# Nanobody design against a putative pre-16S rRNA nuclease

The target was a putative pre-16S rRNA nuclease from Aquificaceae.

Target sequence: MKVLALDYGSKRIGLALGDTSLNIASPLGVFENREGVVEKIRNLISEYRVSLLIVGLPLTPRGQKGQRAKEVEEFVKKLRESLPEEIELLMWDERYTTKEAYWLLQDLPPTKRKKLKDSLSAYIILKEYLESL

Starting nanobody, numbered sequentially along the chain: QVQLQESGGGLVQAGGSLRLSCTASGRTRSVNYMGWFRQAPGKDREFVAAISLIRGSTDNAGSVKGRFTISRDNAKNTVYLQMNSLKPEDTAVYYCAASRYPRLSDPDDVDYWGQGTQVTVSS

In silico complex, binder last:
């Protein structure tokens, strides 16, 4: 199945696309976080026939929802209102990113590294998801 | 849009064991954590145990640590609570709980509740 990972930021949203059957992930760069971004994401989901959306959740070290986590929740609410009901959404805990995920990034081709600078967190989320399967 | 169904409750003598099961149905890919809360008569619901459906990590309330073990079977969308060395104080209605967020430690974390199953521990 096709999976899209999002790293929400107040100014930019990082993106990565993956396929669980092929066990591959690719960074897609960023969208600017301004009016119309939800529609851009919906169009991407439709174009690539994404069935699962993974959104990073920046919890505090104690596991509480801080201000940034609440902003992500508001964004996710808007996304859900715009998406077909069959698209599933998974919140991803960012507190447990491992060194192993960063080492895998070092082996990417130069062209993928350029996109990676802009979407590193989304790519890491997606790689960790694929490894959790 | 997630439904939870508990089973396995009943009457047991002190020192005995029970195993509770909870099966999730519906949009289960959005569920991060599943676990158990319990409510004794006249008390608030309290956390018992939880497991991450993603990472497999577990957490137990101090009062049941070493006696209760939570586990999962993701292929069946089911979590289990193995309750050993049961005490009369463990008598309560046990509720399955699920959270879409990667935490489950108090009732405010819960997005979906089960109907509850009675556990009664006689002395």
């Amino acid at each position: 199945m096709k999976v899209l990972a999002l790293d929400y930021g107040s100014k930019r949203i990082g993106l990565a696309l993956g396929d669980t059957s092929l066990n591959i992930a690719s960074p897609l760069g960023v969208f600017e976080n301004r009016e119309g971004v939800v529609e851009k994401i919906r169009n991407l989901i439709s174009e690539y026939r994404v069935s699962l959306l993974i959104v990073g959740l920046p919890l505090t070290p104690r596991g509480q929802k801080g201000q940034r986590a609440k902003e992500v929740e508001e964004f996710v609410k808007k996304l859900r209102e715009s998406l077909p009901e069959e698209i599933e959404l998974l919140m991803w805990d960012e507190r447990y990113t491992t060194k192993e995920a960063y080492w895998l990034l070092q082996d990417l081709p130069p062209t993928k590294r350029k996109k990676l600078k802009d979407s590193l967190s989304a790519y890491i989320i997606l790689k960790e998801y694929l490894e959790s399967l | 849009q997630v439904q939870l169904q508990e089973s396995g409750g009943g009457l047991v003598q002190a020192g005995g064991s029970l195993r509770l099961s909870c099966t999730a149905s519906g949009r289960t890919r959005s569920v991060n954590y599943m676990g158990w809360f319990r409510q004794a008569p006249g008390k608030d619901r309290e956390f018992v145990a939880a497991i991450s459906l993603i990472r497999g990590s577990t957490d137990n309330a101090g009062s049941v640590k070493g006696r209760f073990t939570i586990s999962r079977d993701n292929a069946k969308n089911t979590v289990y609570l193995q309750m050993n060395s049961l005490k009369p104080e463990d008598t309560a209605v046990y509720y399955c709980a699920a959270s879409r967020y990667p935490r489950l430690s108090d009732p405010d974390d819960v997005d979906y509740w089960g109907q509850g199953t009675q556990v009664t521990v006689s002395s």

Every structure and binding outcome here came from computation rather than experiment.

## CDR1 and the target strand from Glu88 to Met91

In trial 1, R29S moved predicted binding downward from the starting design, which served as the template. The binder's Arg29, in CDR1, had rested against target Met1 and Glu88, holding the latter through a salt bridge and a backbone hydrogen bond. The serine variant could not be placed reliably on the target, perhaps because serine has neither arginine's reach nor its charge. The template was kept.

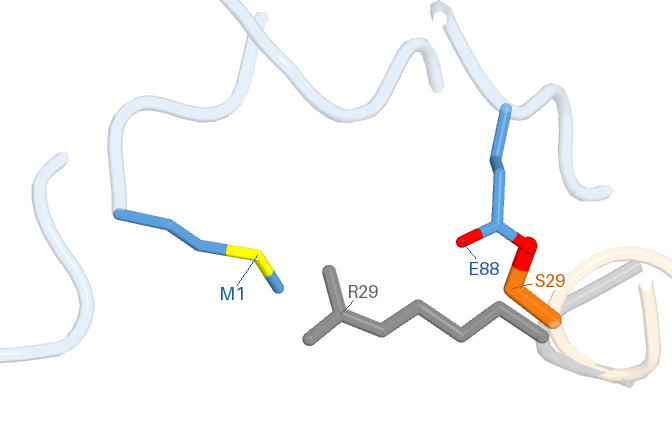
R29S overlaid on the template's pose near target Met1 and Glu88, with the old side chain gray, the new one orange and target residues blue. Throughout, dashed lines are the polar contacts of just the one model drawn; only those that persist from model to model count as bonds in the text.

In trial 2, the S30G+S105T variant's predicted affinity decreased, and it was set aside. The binder's Ser30 had only grazed target Glu88, Leu89 and Leu90, while its Ser105, in CDR3, had no lasting partner. The variant had no well-defined binding mode, which such sparse contacts did not explain.

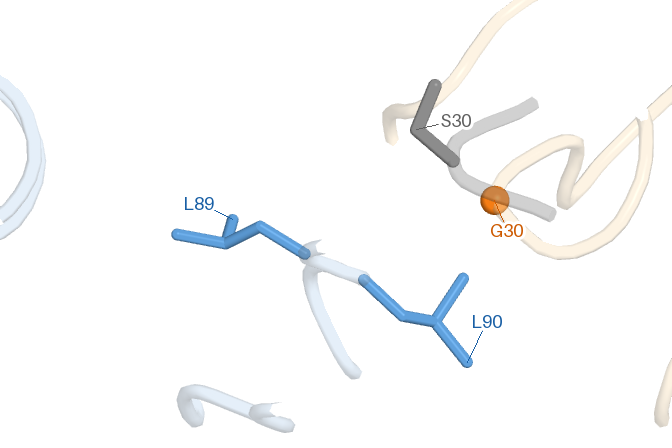
S30G beside target Leu89 and Leu90.

With R29H+N32Q, in trial 3, the binder was expected to underperform the template. Its placement became uncertain, and the pair was dropped. Histidine is shorter than arginine and mostly neutral, so it was probably a poor partner for target Glu88. Lengthening the binder's Asn32 may also have spoiled its hydrogen bond to the backbone of target Met91.

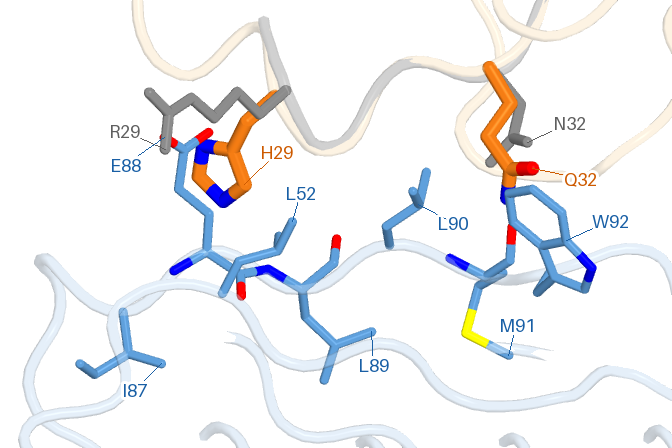
R29H+N32Q overlaid on the template's pose, with target Leu52 and the stretch from Ile87 to Trp92.

For T28F+N32F+R100W+R103E, in trial 4, the computed verdict was unfavorable. Aromatics replaced binder Thr28, which had brushed target Glu88, binder Asn32, which had bonded to the target backbone, and binder Arg100, which had sat near the like-charged target Arg80. The binder's Arg103 had bonded to the backbone of target Gly63 and leaned on target Lys65. Easing charge repulsion might have helped, but the added bulk may have outweighed it. No dependable complex emerged to show which mutation mattered, and none was kept.

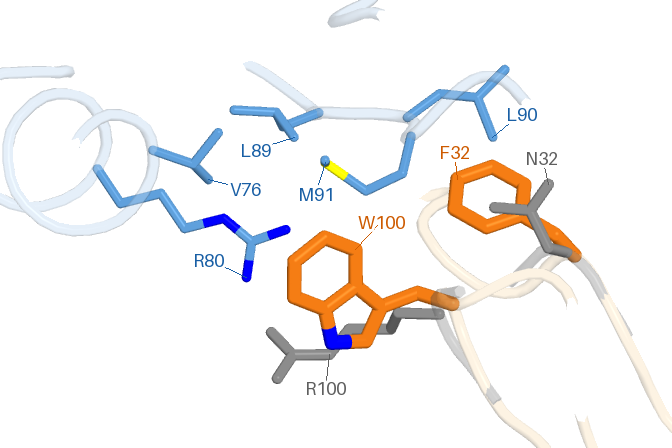
R100W and N32F overlaid on the template's pose, with target Val76, Arg80, Leu89, Leu90 and Met91.

## CDR3 at target Leu57 and CDR2 at target Trp92

In trial 5, Y101I moved modelled binding upward and gave a new template. The binder's Tyr101, in CDR3, had lain against target Leu57, Glu73 and Met91 and hydrogen-bonded to Glu73. Isoleucine gave up the glutamate but kept both hydrophobic partners, and the neighboring binder Arg100 came to rest against target Arg80. This suggested that covering the Leu57 and Met91 patch mattered more here than the hydrogen bond.

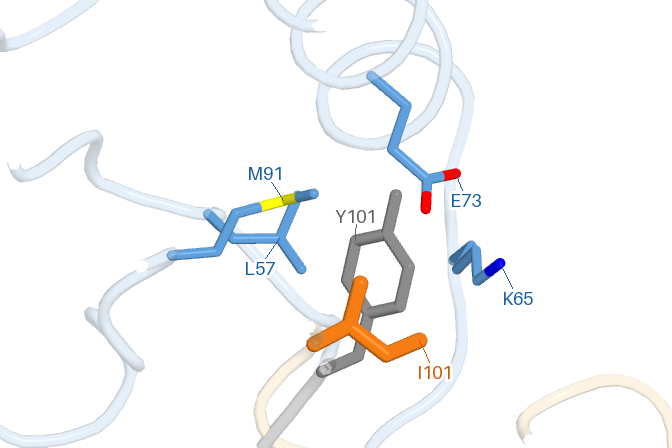
Y101I among target Leu57, Lys65, Glu73 and Met91.

In trial 6, the S30G+I54F variant's predicted affinity increased, and both mutations were carried forward. In CDR2, Ile54 had touched target Leu90 and Trp92. Phenylalanine kept these and reached Tyr129 and Ser132 on a target helix, while binder Arg55 gained a salt bridge to target Glu128. The binder's Gly30 skimmed the target just as serine had. A broad ring spanning strand and helix was the likelier source of the gain, although neither mutation was tried alone.

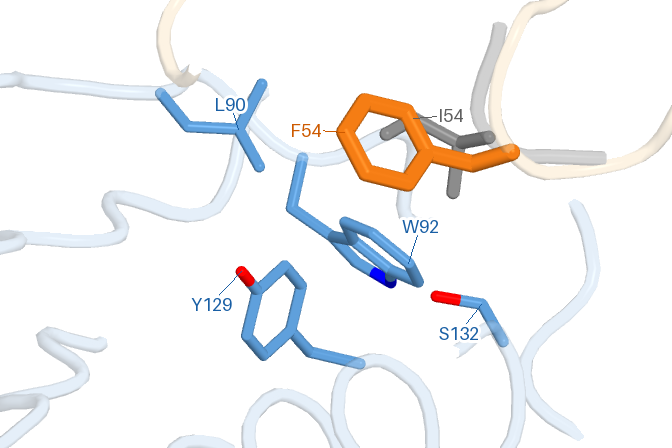
I54F with target Leu90, Trp92, Tyr129 and Ser132.

## Target Glu88 and the two hydrophobic patches

With R29A, in trial 7, the binder was expected to fall far short of the template. Alanine still touched target Glu88, but the salt bridge, the backbone hydrogen bond and the contact with target Met1 all disappeared. Together with the serine result, this argued that position 29 needed a long, positive side chain. The arginine stayed.

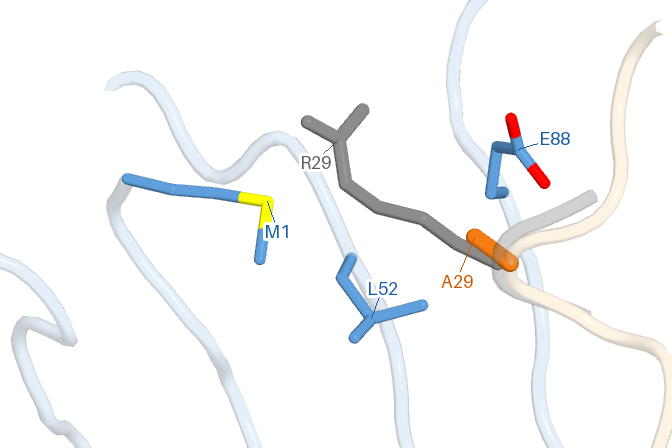
R29A near target Met1, Leu52 and Glu88.

For F54Y+I101F, in trial 8, the computed verdict was favorable, and the variant became the template. The binder's Tyr54 had the same partners as phenylalanine, whereas its Phe101 extended beyond target Leu57 and Met91 to Leu59, Lys65 and Glu73. Elsewhere, binder Arg29 picked up target Leu52, binder Arg55 picked up target Trp92, and binder Arg103 stopped leaning on target Lys65. Wider coverage at position 101 was a plausible cause, but it could not be separated from the change at 54.

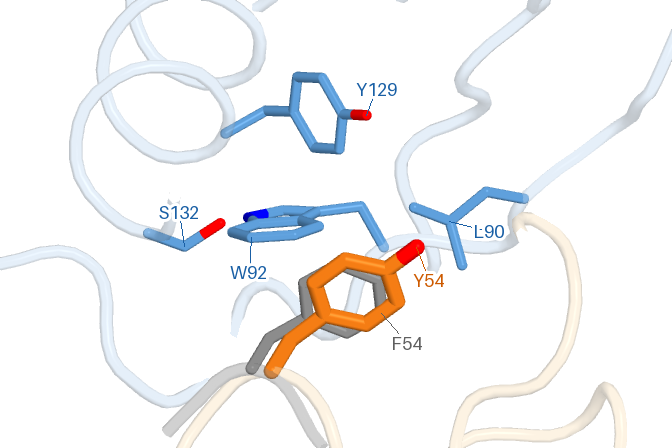
F54Y with target Leu90, Trp92, Tyr129 and Ser132.

In trial 9, R29A+F101Y moved predicted binding downward, so the template stood. Alanine again lost the polar bonds to target Glu88, along with the contacts to target Met1 and Leu52. The binder's Tyr101 traded contact with target Leu59 for a hydrogen bond to target Glu73. Since R29A had already done harm alone, it was the probable culprit.

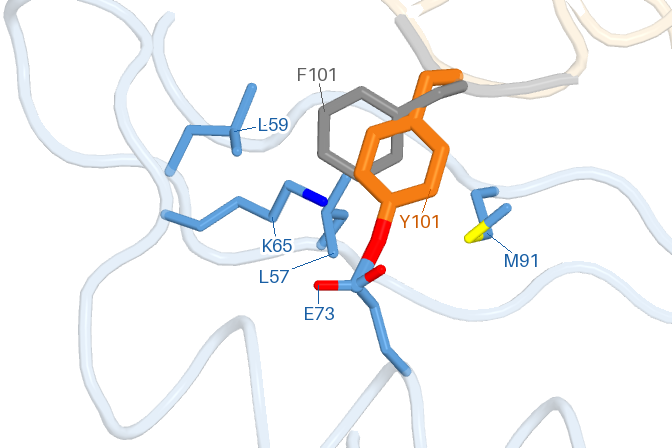
F101Y among target Leu57, Leu59, Lys65, Glu73 and Met91.

In trial 10, the R29A+Y54F+R100N+F101R variant's predicted affinity decreased sharply. It had no trustworthy placement and was discarded. Besides losing the grip on target Glu88, it put a charged side chain where binder Phe101 had covered a largely hydrophobic surface beside target Lys65. Both changes looked costly, and they obscured any effect of removing the hydroxyl at binder position 54 or the arginine facing target Arg80.

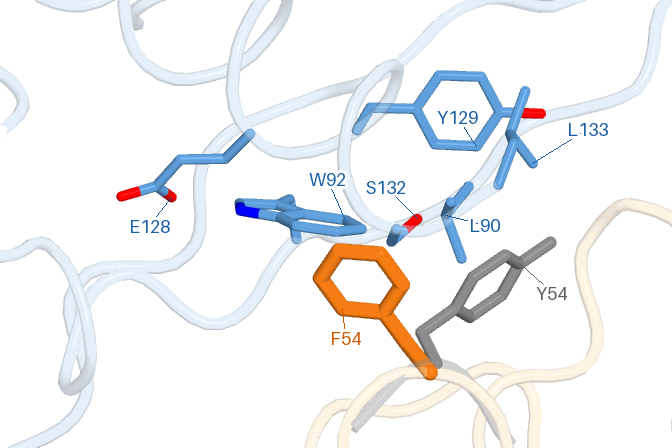
Y54F overlaid on the template's pose, with target Leu90, Trp92, Glu128, Tyr129, Ser132 and Leu133.

## Around the backbone of target Met91

With Y33S+F101Y, in trial 11, the binder was expected to outbind the template, and it took over that role. The binder's Tyr101 again exchanged target Leu59 for the hydrogen bond to target Glu73, while position 33, in CDR1, made no persistent contact as either residue. The notable shift was at binder Arg100, which left target Arg80, settled against target Met91 and formed a backbone-to-backbone hydrogen bond with it. The charge of binder Arg103 also moved clear of target Lys65, and binder Lys76 bonded to the backbone of target Ser132. A smaller residue at 33 may have let CDR3 reseat itself, though Y33S was never tested alone.

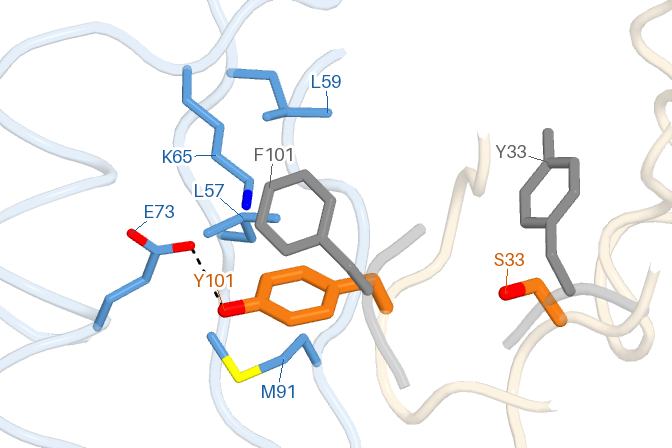
F101Y and Y33S, with target Leu57, Leu59, Lys65, Glu73 and Met91.

For R27K+N32L, in trial 12, the computed verdict was strongly unfavorable, and neither mutation was retained. In CDR1, Arg27 had bonded to the backbone of target Glu85 and lain against target Glu86 and Glu88, while binder Asn32 had bonded to the backbone of target Met91. Lysine keeps the charge but offers fewer hydrogen-bond donors, and a leucine side chain offers none. Losing those bonds could explain why no clear binding mode remained.

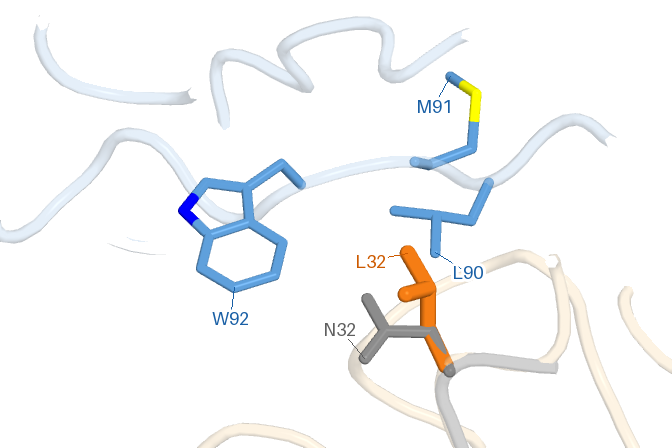
N32L overlaid on the template's pose beside target Leu90, Met91 and Trp92.

In trial 13, G30T+Y101W moved modelled binding far downward, leaving the template unchanged. Threonine added a branched side chain where binder Gly30 had skimmed target Leu52 and Glu88 through Leu90. Tryptophan enlarged the ring facing target Leu57 and Met91 and removed the hydroxyl that bonded to target Glu73. Crowding at either site was possible, but the complex was too uncertain to tell.

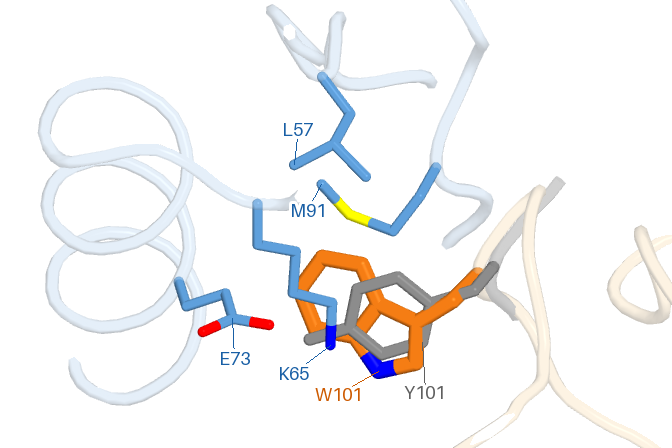
Y101W among target Leu57, Lys65, Glu73 and Met91.

In trial 14, the S52N+Y54F+R100S+S105T variant's predicted affinity increased, making it the template. The binder's Ser100 kept the backbone pairing with target Met91, touched target Leu90 and hydrogen-bonded to target Arg80, a natural partner for a small, neutral hydroxyl. Its Phe54 retained the tyrosine's partners, and its Asn52 and Thr105 made no sustained contact. Hydrogen bonds from binder Thr28, Arg55 and Lys76 to target Glu88, Asp93 and Ser132, respectively, were lost. R100S offered the most direct explanation for the gain, but the result belonged to the whole set.

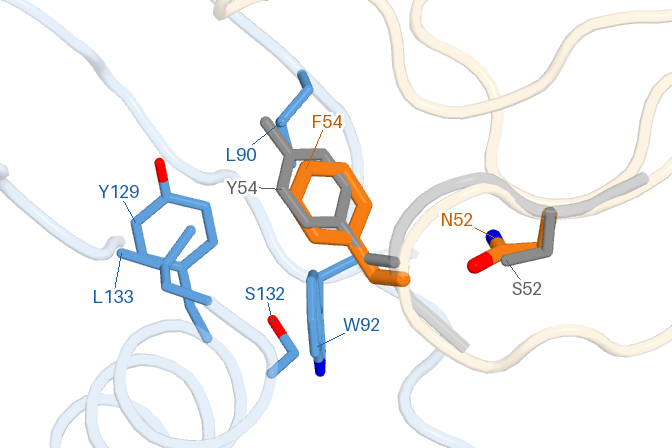
Y54F and S52N, with target Leu90, Trp92, Tyr129, Ser132 and Leu133.

## CDR3 and CDR2 around target Asp93

With Y101E+P102N, in trial 15, the binder was expected to underperform the template by a wide margin. Its Tyr101 and Pro102 had together covered target Leu57 and Met91, with the proline also touching target Asp93. Polar replacements probably suited that patch poorly, and the glutamate may have been repelled by target Glu73. The variant found no convincing seat and was dropped.

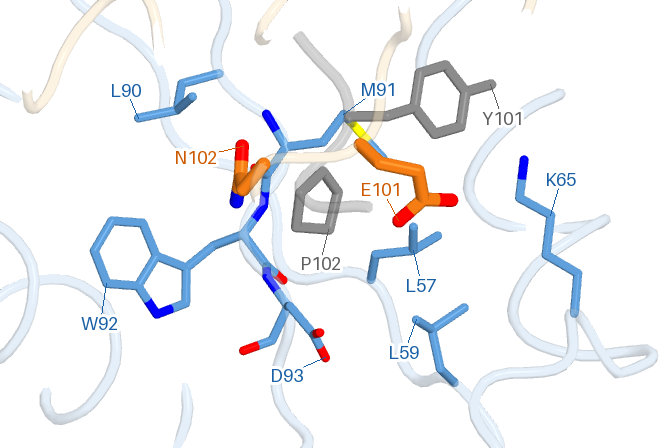
Y101E+P102N with target Leu57, Leu59, Lys65 and Leu90 through Asp93.

For F54M+R55Y, in trial 16, the computed verdict was heavily unfavorable. A flexible methionine replaced the flat ring that had lain against target Trp92 and Tyr129, and tyrosine could not reproduce the salt bridge from binder Arg55 to target Glu128. Either loss might have accounted for the poorly defined complex, and the template was retained.

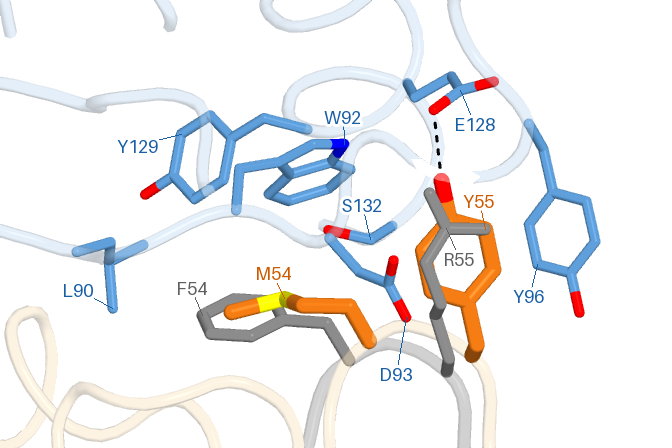
F54M+R55Y with target residues including Trp92, Tyr96, Glu128 and Tyr129.

In trial 17, R55Y+P102R moved predicted binding steeply downward, and this pair too was rejected. It again removed the binder arginine that had engaged target Tyr96 and Glu128. The new arginine at 102 might in principle have paired with target Asp93, but no reliable arrangement appeared. Losing the compact proline may have added to the cost.

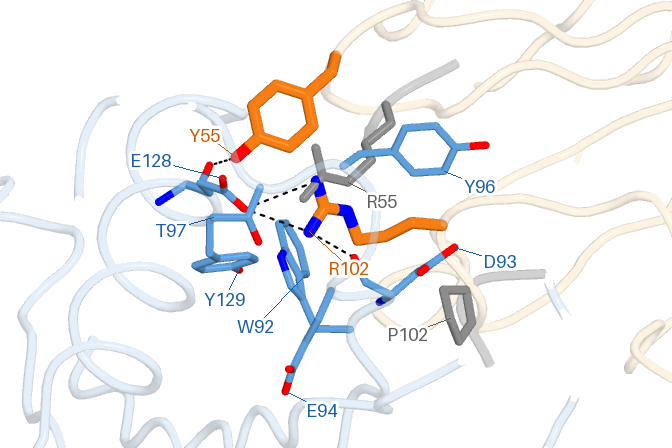
P102R and R55Y with target residues including Trp92, Asp93, Tyr96 and Glu128.

In trial 18, the P102L variant's predicted affinity decreased greatly, and the proline stayed. Leucine is hydrophobic enough for target Leu57 and Met91, yet this mutation alone left the binder without a credible position. Since the asparagine and arginine variants had also fared badly, proline's small size or its restraint on the CDR3 backbone probably mattered.

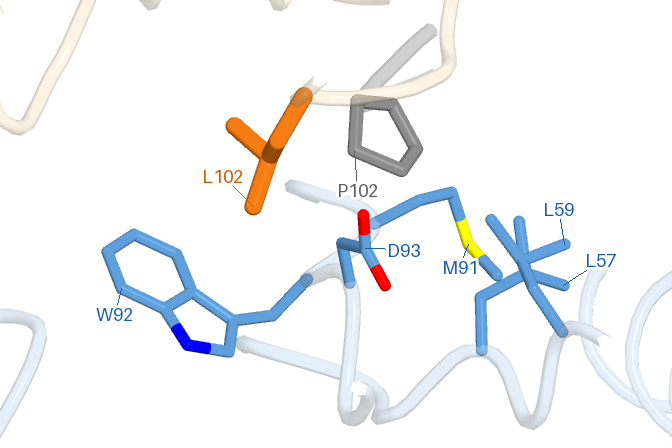
P102L among target Leu57, Leu59, Met91, Trp92 and Asp93.

## The interface as a whole

The best design was the template from trial 14. It differed from the start by S30G+Y33S+S52N+I54F+R100S+S105T and was predicted to bind far better, with a confidently modelled interface.

Final sequence: QVQLQESGGGLVQAGGSLRLSCTASGRTRGVNSMGWFRQAPGKDREFVAAINLFRGSTDNAGSVKGRFTISRDNAKNTVYLQMNSLKPEDTAVYYCAASSYPRLTDPDDVDYWGQGTQVTVSS

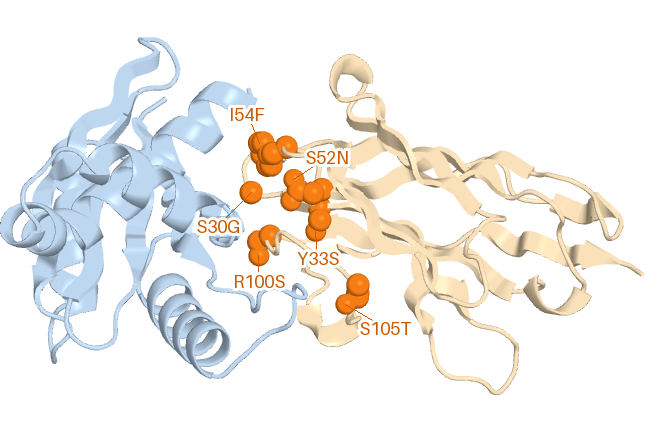
The whole final complex, with the target pale blue, the binder pale orange and side chains that differ from the start as orange spheres.

The predictions favored a binder that followed the target strand from Glu88 to Asp93 and covered the hydrophobic patches beside it. In CDR1, they favored arginine at 29 against target Met1 and Glu88. Its salt bridge was absent from the final model, so reach and packing may have counted alongside charge. Every improved design also kept Arg27 and Asn32, the latter bonding to the backbone of target Met91.

In CDR2, they favored phenylalanine or tyrosine at 54, against target Leu90, Trp92, Tyr129 and Ser132, with binder Arg55 reaching target Glu128. In CDR3, they favored proline at 102 and a hydrophobic side chain at 101 over target Leu57 and Met91. Isoleucine, phenylalanine and tyrosine at 101 each appeared in an improved design, so the choice seemed to depend on the surrounding residues. The best design also had a small polar residue at 100, bonded to target Arg80 and paired with the backbone of target Met91.

The clearest things to avoid were shortening the binder's Arg29 and replacing its Pro102. With less certainty, because these mutations came only in combinations, the predictions also disfavored a charge or tryptophan at binder position 101, larger residues at 32, and loss of the arginine at 55.